Edits to a minibinder against a Neisseria gonorrhoeae phage associated protein

Target, the phage associated protein: MKNAVYAHQIETDLYDGCYISTTTDKEIAKKFATSSGIENGYIYVLNRDLFGQYSIFEYEVEHPENPDEKEVTIRAEDCGCIPEEVIIAKELIEIN

Starting binder: SLYEKILKFKELVESEDDVEELKELVKLVEKLIEMLERKRERQARQLPQNIPPNSNVDYEDPNFVIAYGQFFTPSFKLLEEMLEILYRKLRAQ

Backbone model:
């Protein structure tokens, strides 16, 4: 019983559908990519001018609980790959 | 964070000795490994892997937003360690 509750909380974090979280702030993105220094990660810089051309939808939280995170949620129309044409850069973020 | 939640779950696995709970935990941990593998695969499908680095990015450009992804290596390691503990305890029965 107690073990199932702990597992369920983790399952909830793993279930995100087709949505991709972004931010306008590089340092916030690096913090999230590394889980605040726990693991290596990546960031991808995306050109939002091209989102309409490539059917990528943006969703901003109307009343964010933490506006300092500057969150923008995106989704490709058919849950597909973000096209390379939209991607300006990818950067490996290493802890250490 | 995901890692910290898994670490707390590992503490429960380490303290559990009841055979029926251990059997349930094996199923739960195997499911979590599968779900994390699917998340890693979904991330790889949504965000192309072969983008060269670019050090000339203007991060103040208002037209840019920044997505992020993880390798999940420490989280996988914790889950696999939990399975090893569980199988060791079940064999000792």
């Amino acid at each position: 019983m107690k073990n199932a509750v702990y597992a369920h909380q983790i399952e909830t974090d793993l279930y995100d559908g087709c949505y991709i979280s972004t931010t306008t702030d590089k340092e916030i993105a690096k913090k999230f990519a590394t889980s605040s220094g726990i693991e290596n990660g990546y960031i991808y810089v995306l050109n939002r001018d091209l989102f309409g051309q490539y059917s990528i939808f943006e969703y901003e939280v109307e009343h964010p609980e933490n506006p300092d995170e500057k969150e923008v949620t995106i989704r490709a129309e058919d849950c597909g790959c973000i096209p390379e044409e939209v991607i300006i850069a990818k950067e490996l973020i290493e802890i250490n | 964070s995901l890692y910290e939640k898994i670490l707390k779950f590992k503490e429960l696995v380490e303290s559990e000795d009841d055979v029926e709970e251990l059997k349930e935990l094996v199923k739960l941990v195997e499911k979590l490994i599968e779900m994390l593998e699917r998340k890693r695969e979904r991330q790889a499908r949504q965000l192309p892997q072969n983008i060269p680095p670019n050090s000339n990015v203007d991060y103040e450009d208002p037209n840019f937003v920044i997505a992020y992804g993880q390798f999940f290596t420490p989280s996988f390691k914790l889950l696999e360690e939990m399975l090893e503990i569980l199988y060791r305890k079940l064999r000792a029965q």

All structures and binding effects described here were computed, and none were measured.

The first variant combined the loop edits V57W and F71L. V57 had touched target V45, and F71 had lain against target N40, G41, Y42 and L92. Next to the starting baseline, it was predicted to bind worse. W57 shifted to target I88 and A89, while L71 only grazed E39 and N40, suggesting that leucine could not cover the ring's patch.

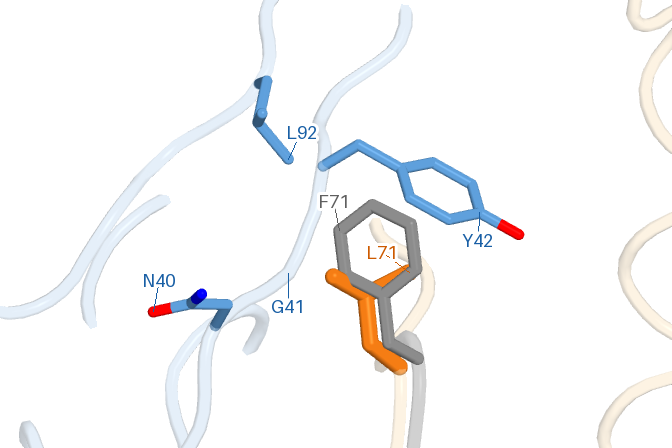
F71L with target N40, G41, Y42 and L92, showing the old side chain in gray, the new in orange and the target in blue. These views use one predicted model apiece and draw its polar contacts as dashes; a bond that most other predictions lack is treated as absent in the text.

K39L and R42F changed two helix 2 residues that formed salt bridges with target D16 and also contacted L14. Predicted affinity was compromised. L39 kept target L14 and F42 reached G17, C18 and C79, but these contacts apparently could not replace the charge pairing.

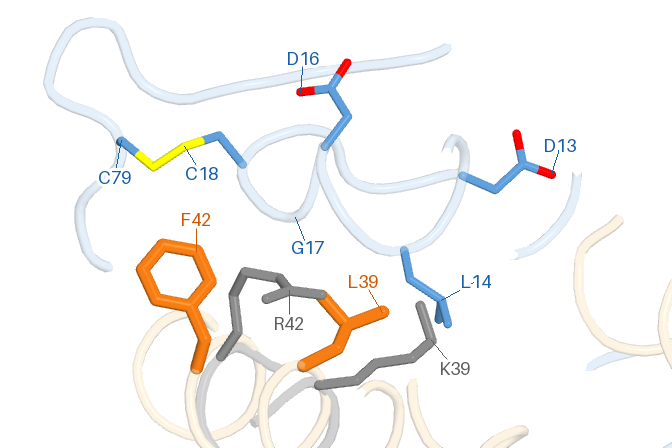
K39L and R42F near target L14, D16, G17 and C18.

Next came K5F in helix 1, L25I and K31V in helix 2, and Y59W in a loop. The lysines had paired with target D13 and E11, L25 had touched N3, and Y59 had met K26 and V45 and hydrogen-bonded to E91. This variant was expected to bind about as well as the baseline, which stayed. The salt bridges and hydrogen bond disappeared, perhaps offset by F5 finding target A4, V5 and H8, and W59 adding I43.

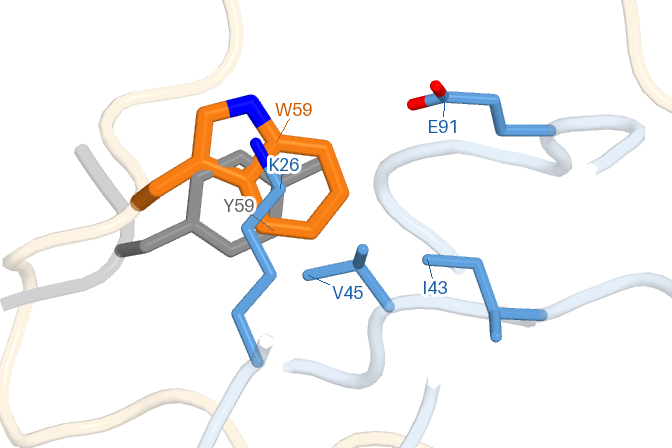
Y59W beside target K26, I43, V45 and E91.

I51P altered a loop residue resting on target E84, I87, A89 and K90, and Y68H a strand residue against S21, F32 and A33. Next to the baseline, the variant was predicted to bind worse. P51 retained only target K90, and H68 shifted toward T22, T23 and A29. Reduced hydrophobic coverage was a plausible cause.

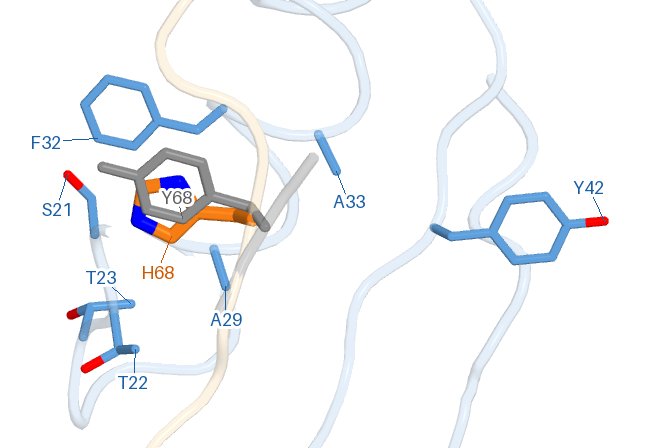
Y68H among target S21, T22, T23, A29, F32 and A33.

L32H in helix 2 came with F64L in the strand. L32 had contacted target A7, I10 and E11, and F64 had covered V45, N47 and I88. Computed affinity was essentially unaltered, and the baseline stayed. H32 added a hydrogen bond to target E11, while L64 kept only V45, so the ring at 64 seemed dispensable.

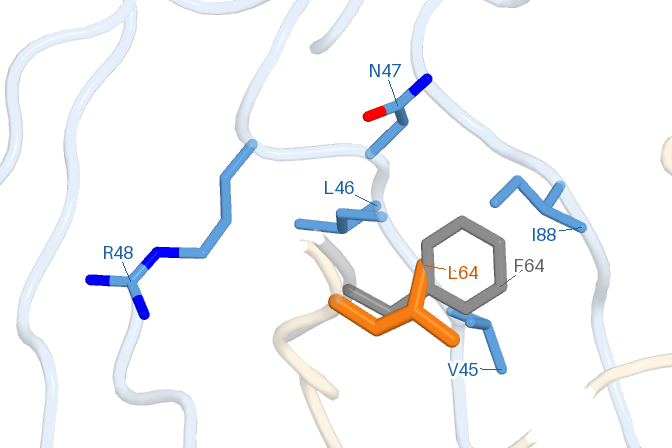
F64L near target V45, N47 and I88.

S1M changed the binder's first residue, which had no stable contact, and F9W enlarged a helix 1 ring lying on target N3, Y6, A7 and I10. The variant was predicted to bind more avidly and became the baseline. M1 reached target K31, F32 and S35, and W9 hydrogen-bonded to N3 while keeping the other three neighbors. An indole offers both a broad face and a hydrogen-bond donor, though either edit could have produced the gain.

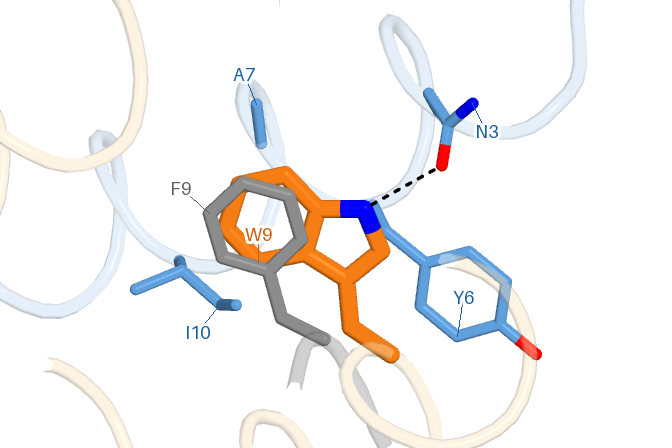
F9W against target N3, Y6, A7 and I10.

I51V and P62L were loop edits, at the isoleucine over target E84, I87, A89 and K90 and a proline that only brushed R48. The variant was modelled to bind as well as the baseline and was not kept. V51 lost target A89 but gained a backbone hydrogen bond to K90, and L62 met I88. A smaller branched hydrophobe appeared sufficient at 51.

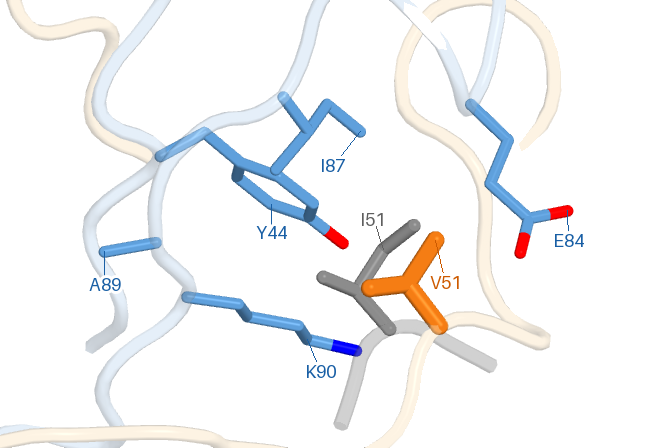
I51V beside target E84, I87, A89 and K90.

K31P replaced the helix 2 lysine paired with target E11, and P74V a helix 3 proline touching I38 and E39. Predicted affinity improved, and both edits were carried forward. P31 made no lasting contact. V74 kept target I38 and formed a backbone hydrogen bond to E39, which binder T73 now also bonded. Unlike proline, valine has a backbone NH to donate, which may have helped.

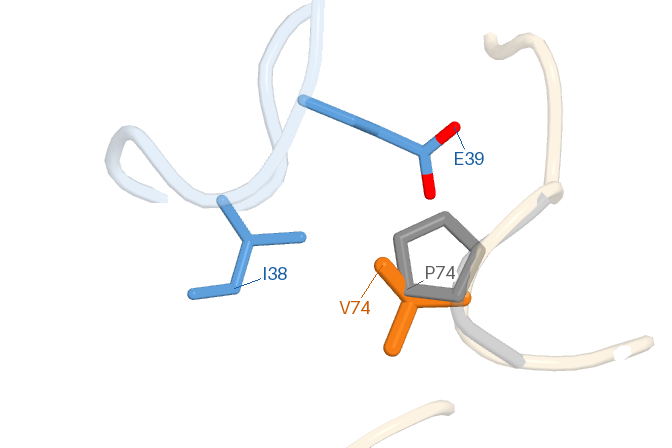
P74V next to target I38 and E39.

The next variant combined L12Y in helix 1, L47F in a loop, and F64V and G69V in the strand. L12 had touched target Y6, L47 had met Y44, F64 had covered V45, N47 and I88, and G69 had paired with the Y42 backbone. It was expected to bind more avidly and became the baseline. Y12 added target K2 and N3, F47 added I20 and I82, and V69 added Y44, while V64 kept only V45. Broader packing at three sites probably outweighed that loss.

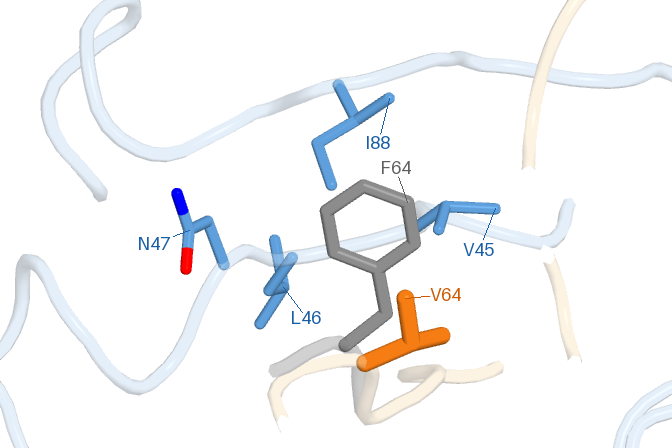
F64V near target V45, N47 and I88.

A67W and Y68F changed adjacent strand residues. A67 had paired with the backbone of target Y44, and Y68 had contacted S21, A29, F32 and A33. Next to the baseline, predicted binding was worse. W67 added packing with target I20 and Y44, and F68 added T22, but binder K39, R42 and Q46 lost polar contacts at target D16 to C18. The bulky tryptophan may have displaced that region.

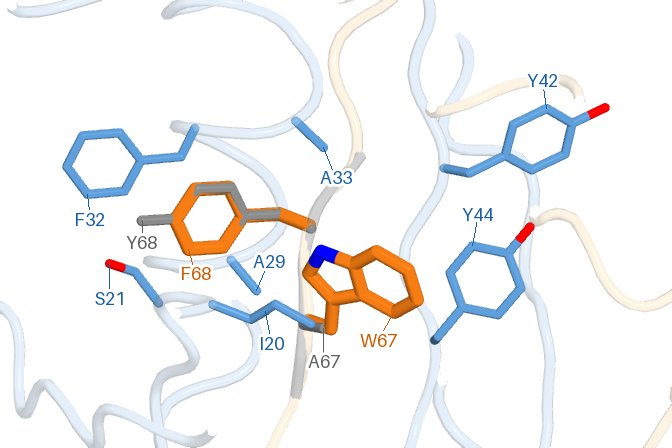
A67W and Y68F among target I20, S21, F32, A33 and Y44.

E21D and L36A in helix 2 were joined by the loop edits P48L and Q70M. E21 had grazed target N3, L36 had touched L14, P48 had nestled against C81, I82, E84 and I87 with a backbone bond to Y44, and Q70 had bonded to the F32 backbone. Computed affinity was severely compromised. L48 lost all stable contact, M70 lost the hydrogen bond, D21 made no contact, and A36 still reached target L14. Losing the proline's fit was a likely contributor, though it was not tested alone.

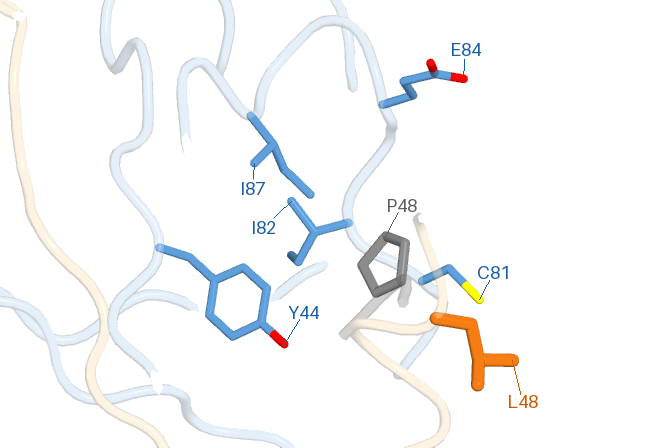
P48L near target Y44, C81, I82, E84 and I87.

Y12F, Q49N, I66A and Y68L followed. Y12 had touched target K2, N3 and Y6, and Q49 had a backbone bond to K90. In the strand, I66 had met target K26, A29 and I43, and Y68 had met S21, A29, F32 and A33. The variant was predicted to bind less avidly than the baseline. F12 lost target N3, N49 lost the bond, L68 lost A29, and A66 retained only backbone pairing with T23. Smaller side chains presumably left the surface underfilled.

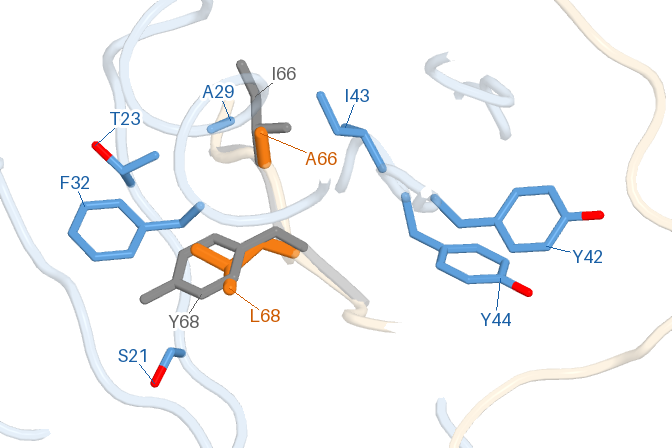
I66A and Y68L with target S21, T23, A29, F32 and I43.

V13A in helix 1 and L25M in helix 2 changed residues that grazed and touched target N3, respectively. The variant was predicted to bind as well as the baseline, which stayed. A13 made no contact and M25 kept target N3, consistent with a tolerant edge of the interface.

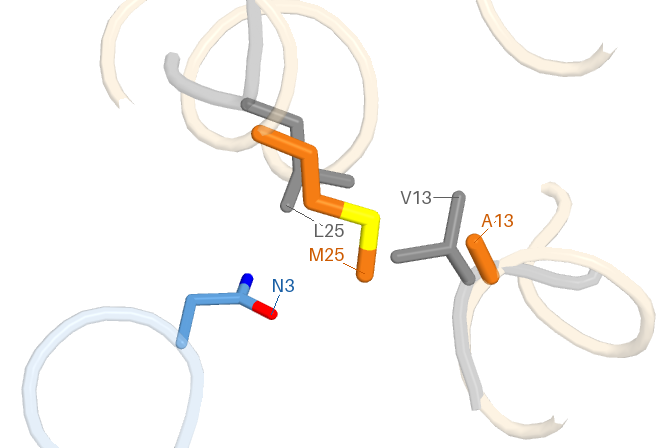
V13A and L25M near target N3.

L36Y and V64T introduced hydroxyls where helix 2 met target L14 and the strand met V45. Predicted affinity was badly compromised. Both residues kept their partners, while binder M1, Y3 and T73 lost contacts elsewhere. Polar groups might have suited these hydrophobic spots poorly, but the contacts did not explain so large a drop.

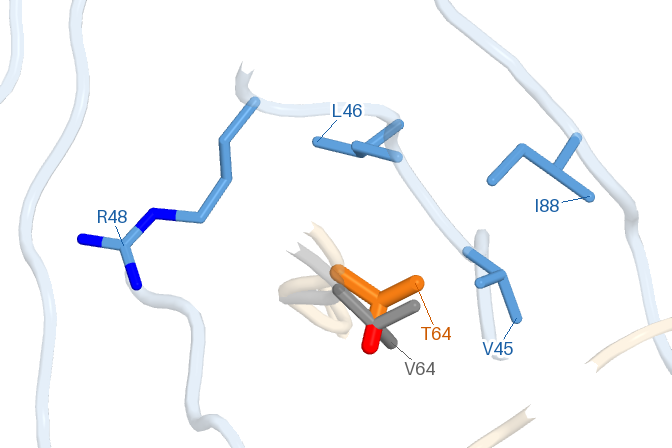
V64T beside target V45, L46 and I88.

M1S removed the methionine lying on target K31, F32, S35 and S36, and I66Q replaced the strand isoleucine against K26, A29 and I43. This variant was expected to bind less avidly than the baseline. S1 had no stable partner, whereas Q66 kept its neighbors and added a hydrogen bond to the target K26 backbone. That bond apparently did not repay the lost hydrophobic surface.

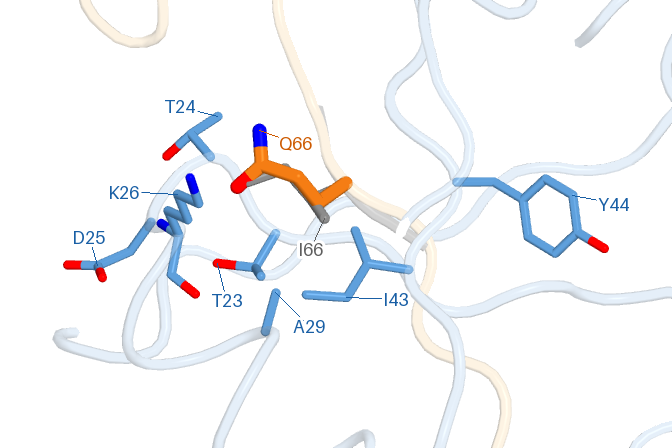
I66Q among target T23, K26, A29 and I43.

W9L and I51Q came next. W9 had bonded to target N3 and covered Y6, A7 and I10, and I51 had rested on E84, I87, A89 and K90. Next to the baseline, modelled binding was worse. L9 kept its neighbors without the hydrogen bond, and Q51 held only target K90, bonding to its backbone. Either loss could have mattered.

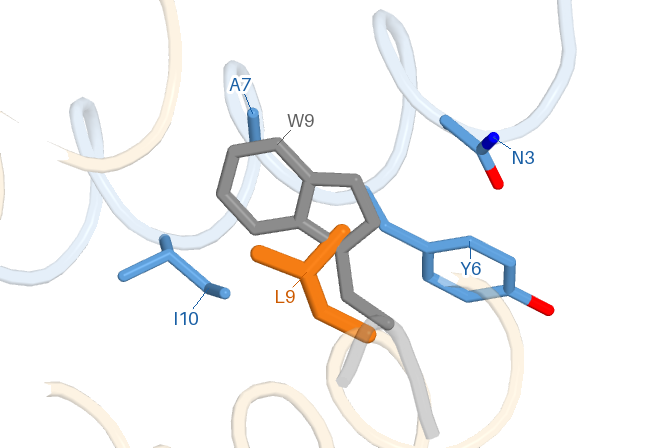
W9L against target N3, Y6, A7 and I10.

L25F enlarged the helix 2 residue touching target N3, and F47M replaced the loop ring against I20, Y44 and I82. Computed affinity fell sharply. F25 added target A7 and M47 kept all three partners, but binder W9 lost its bond to N3, and I6 lost target I10. Since isoleucine and methionine had been tolerated at 25, the ring may have crowded helix 1, although F47M could also have contributed.

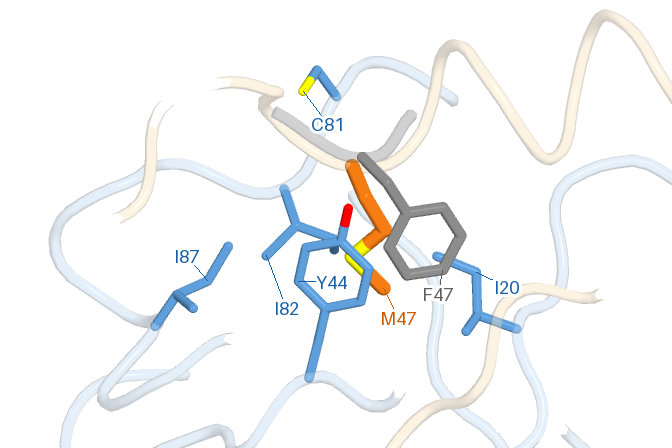
F47M beside target I20, Y44 and I82.

W9I was paired with the loop edit N63Y. W9 had bonded to target N3 and covered Y6, A7 and I10, while N63 had paired with the R48 backbone and touched D49. The variant was predicted to bind less avidly than the baseline. Y63 kept its contacts and added packing on target R48, but I9 lost N3, again suggesting that the indole was useful.

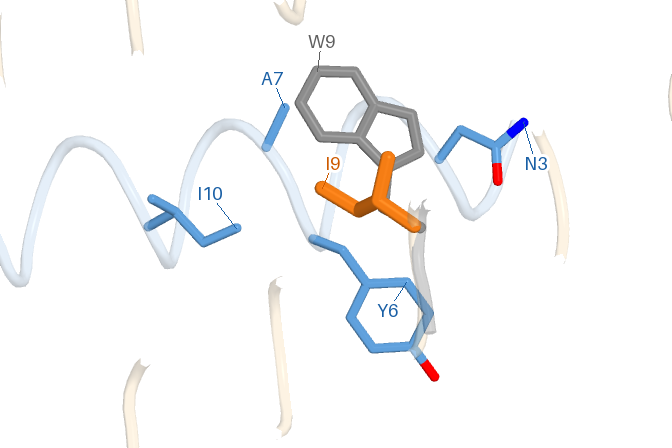
W9I against target N3, Y6, A7 and I10.

The best design carried S1M, F9W, L12Y, K31P, L47F, F64V, G69V and P74V. It was predicted to bind far better than the start, with a confidently modelled interface.

Final binder: MLYEKILKWKEYVESEDDVEELKELVKLVEPLIEMLERKRERQARQFPQNIPPNSNVDYEDPNVVIAYVQFFTVSFKLLEEMLEILYRKLRAQ

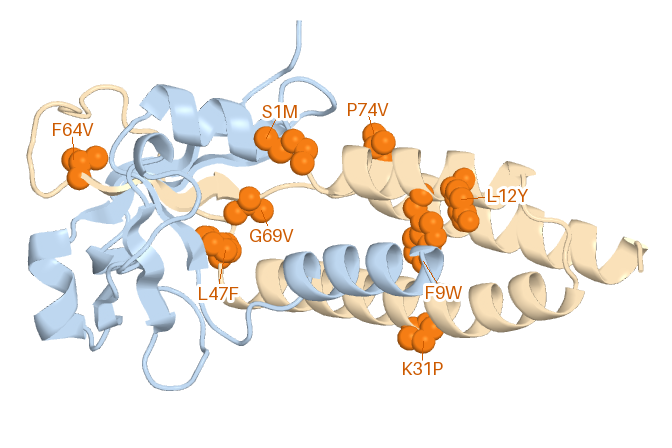
The final complex, with the target pale blue, the binder pale orange and side chains that differ from the start as orange spheres.

The predictions favored a binder strand, residues 63 to 69, pairing with the target backbone at R48, L46, Y44, Y42 and T23. Along it they favored a hydrophobe at 64, isoleucine at 66, alanine at 67, tyrosine at 68 and valine at 69, followed by phenylalanine at 71 and valine at 74 near target I38 and E39. Against the target's first helix they preferred tryptophan at 9, tyrosine at 12 and leucine at 36, with positive charges at 39 and 42 for target D16. Methionine at 1 suited target F32, while phenylalanine at 47, proline at 48 and a branched hydrophobe at 51 suited the surface around Y44, I82 and I87.

The predictions argued against removing the charges facing target D16, shrinking the aromatic anchors at 9, 47, 68 and 71, putting polar groups at 36, 51, 64 or 66, and adding rings at 25 or 67. Because every variant combined edits, these single-position preferences remained inferences.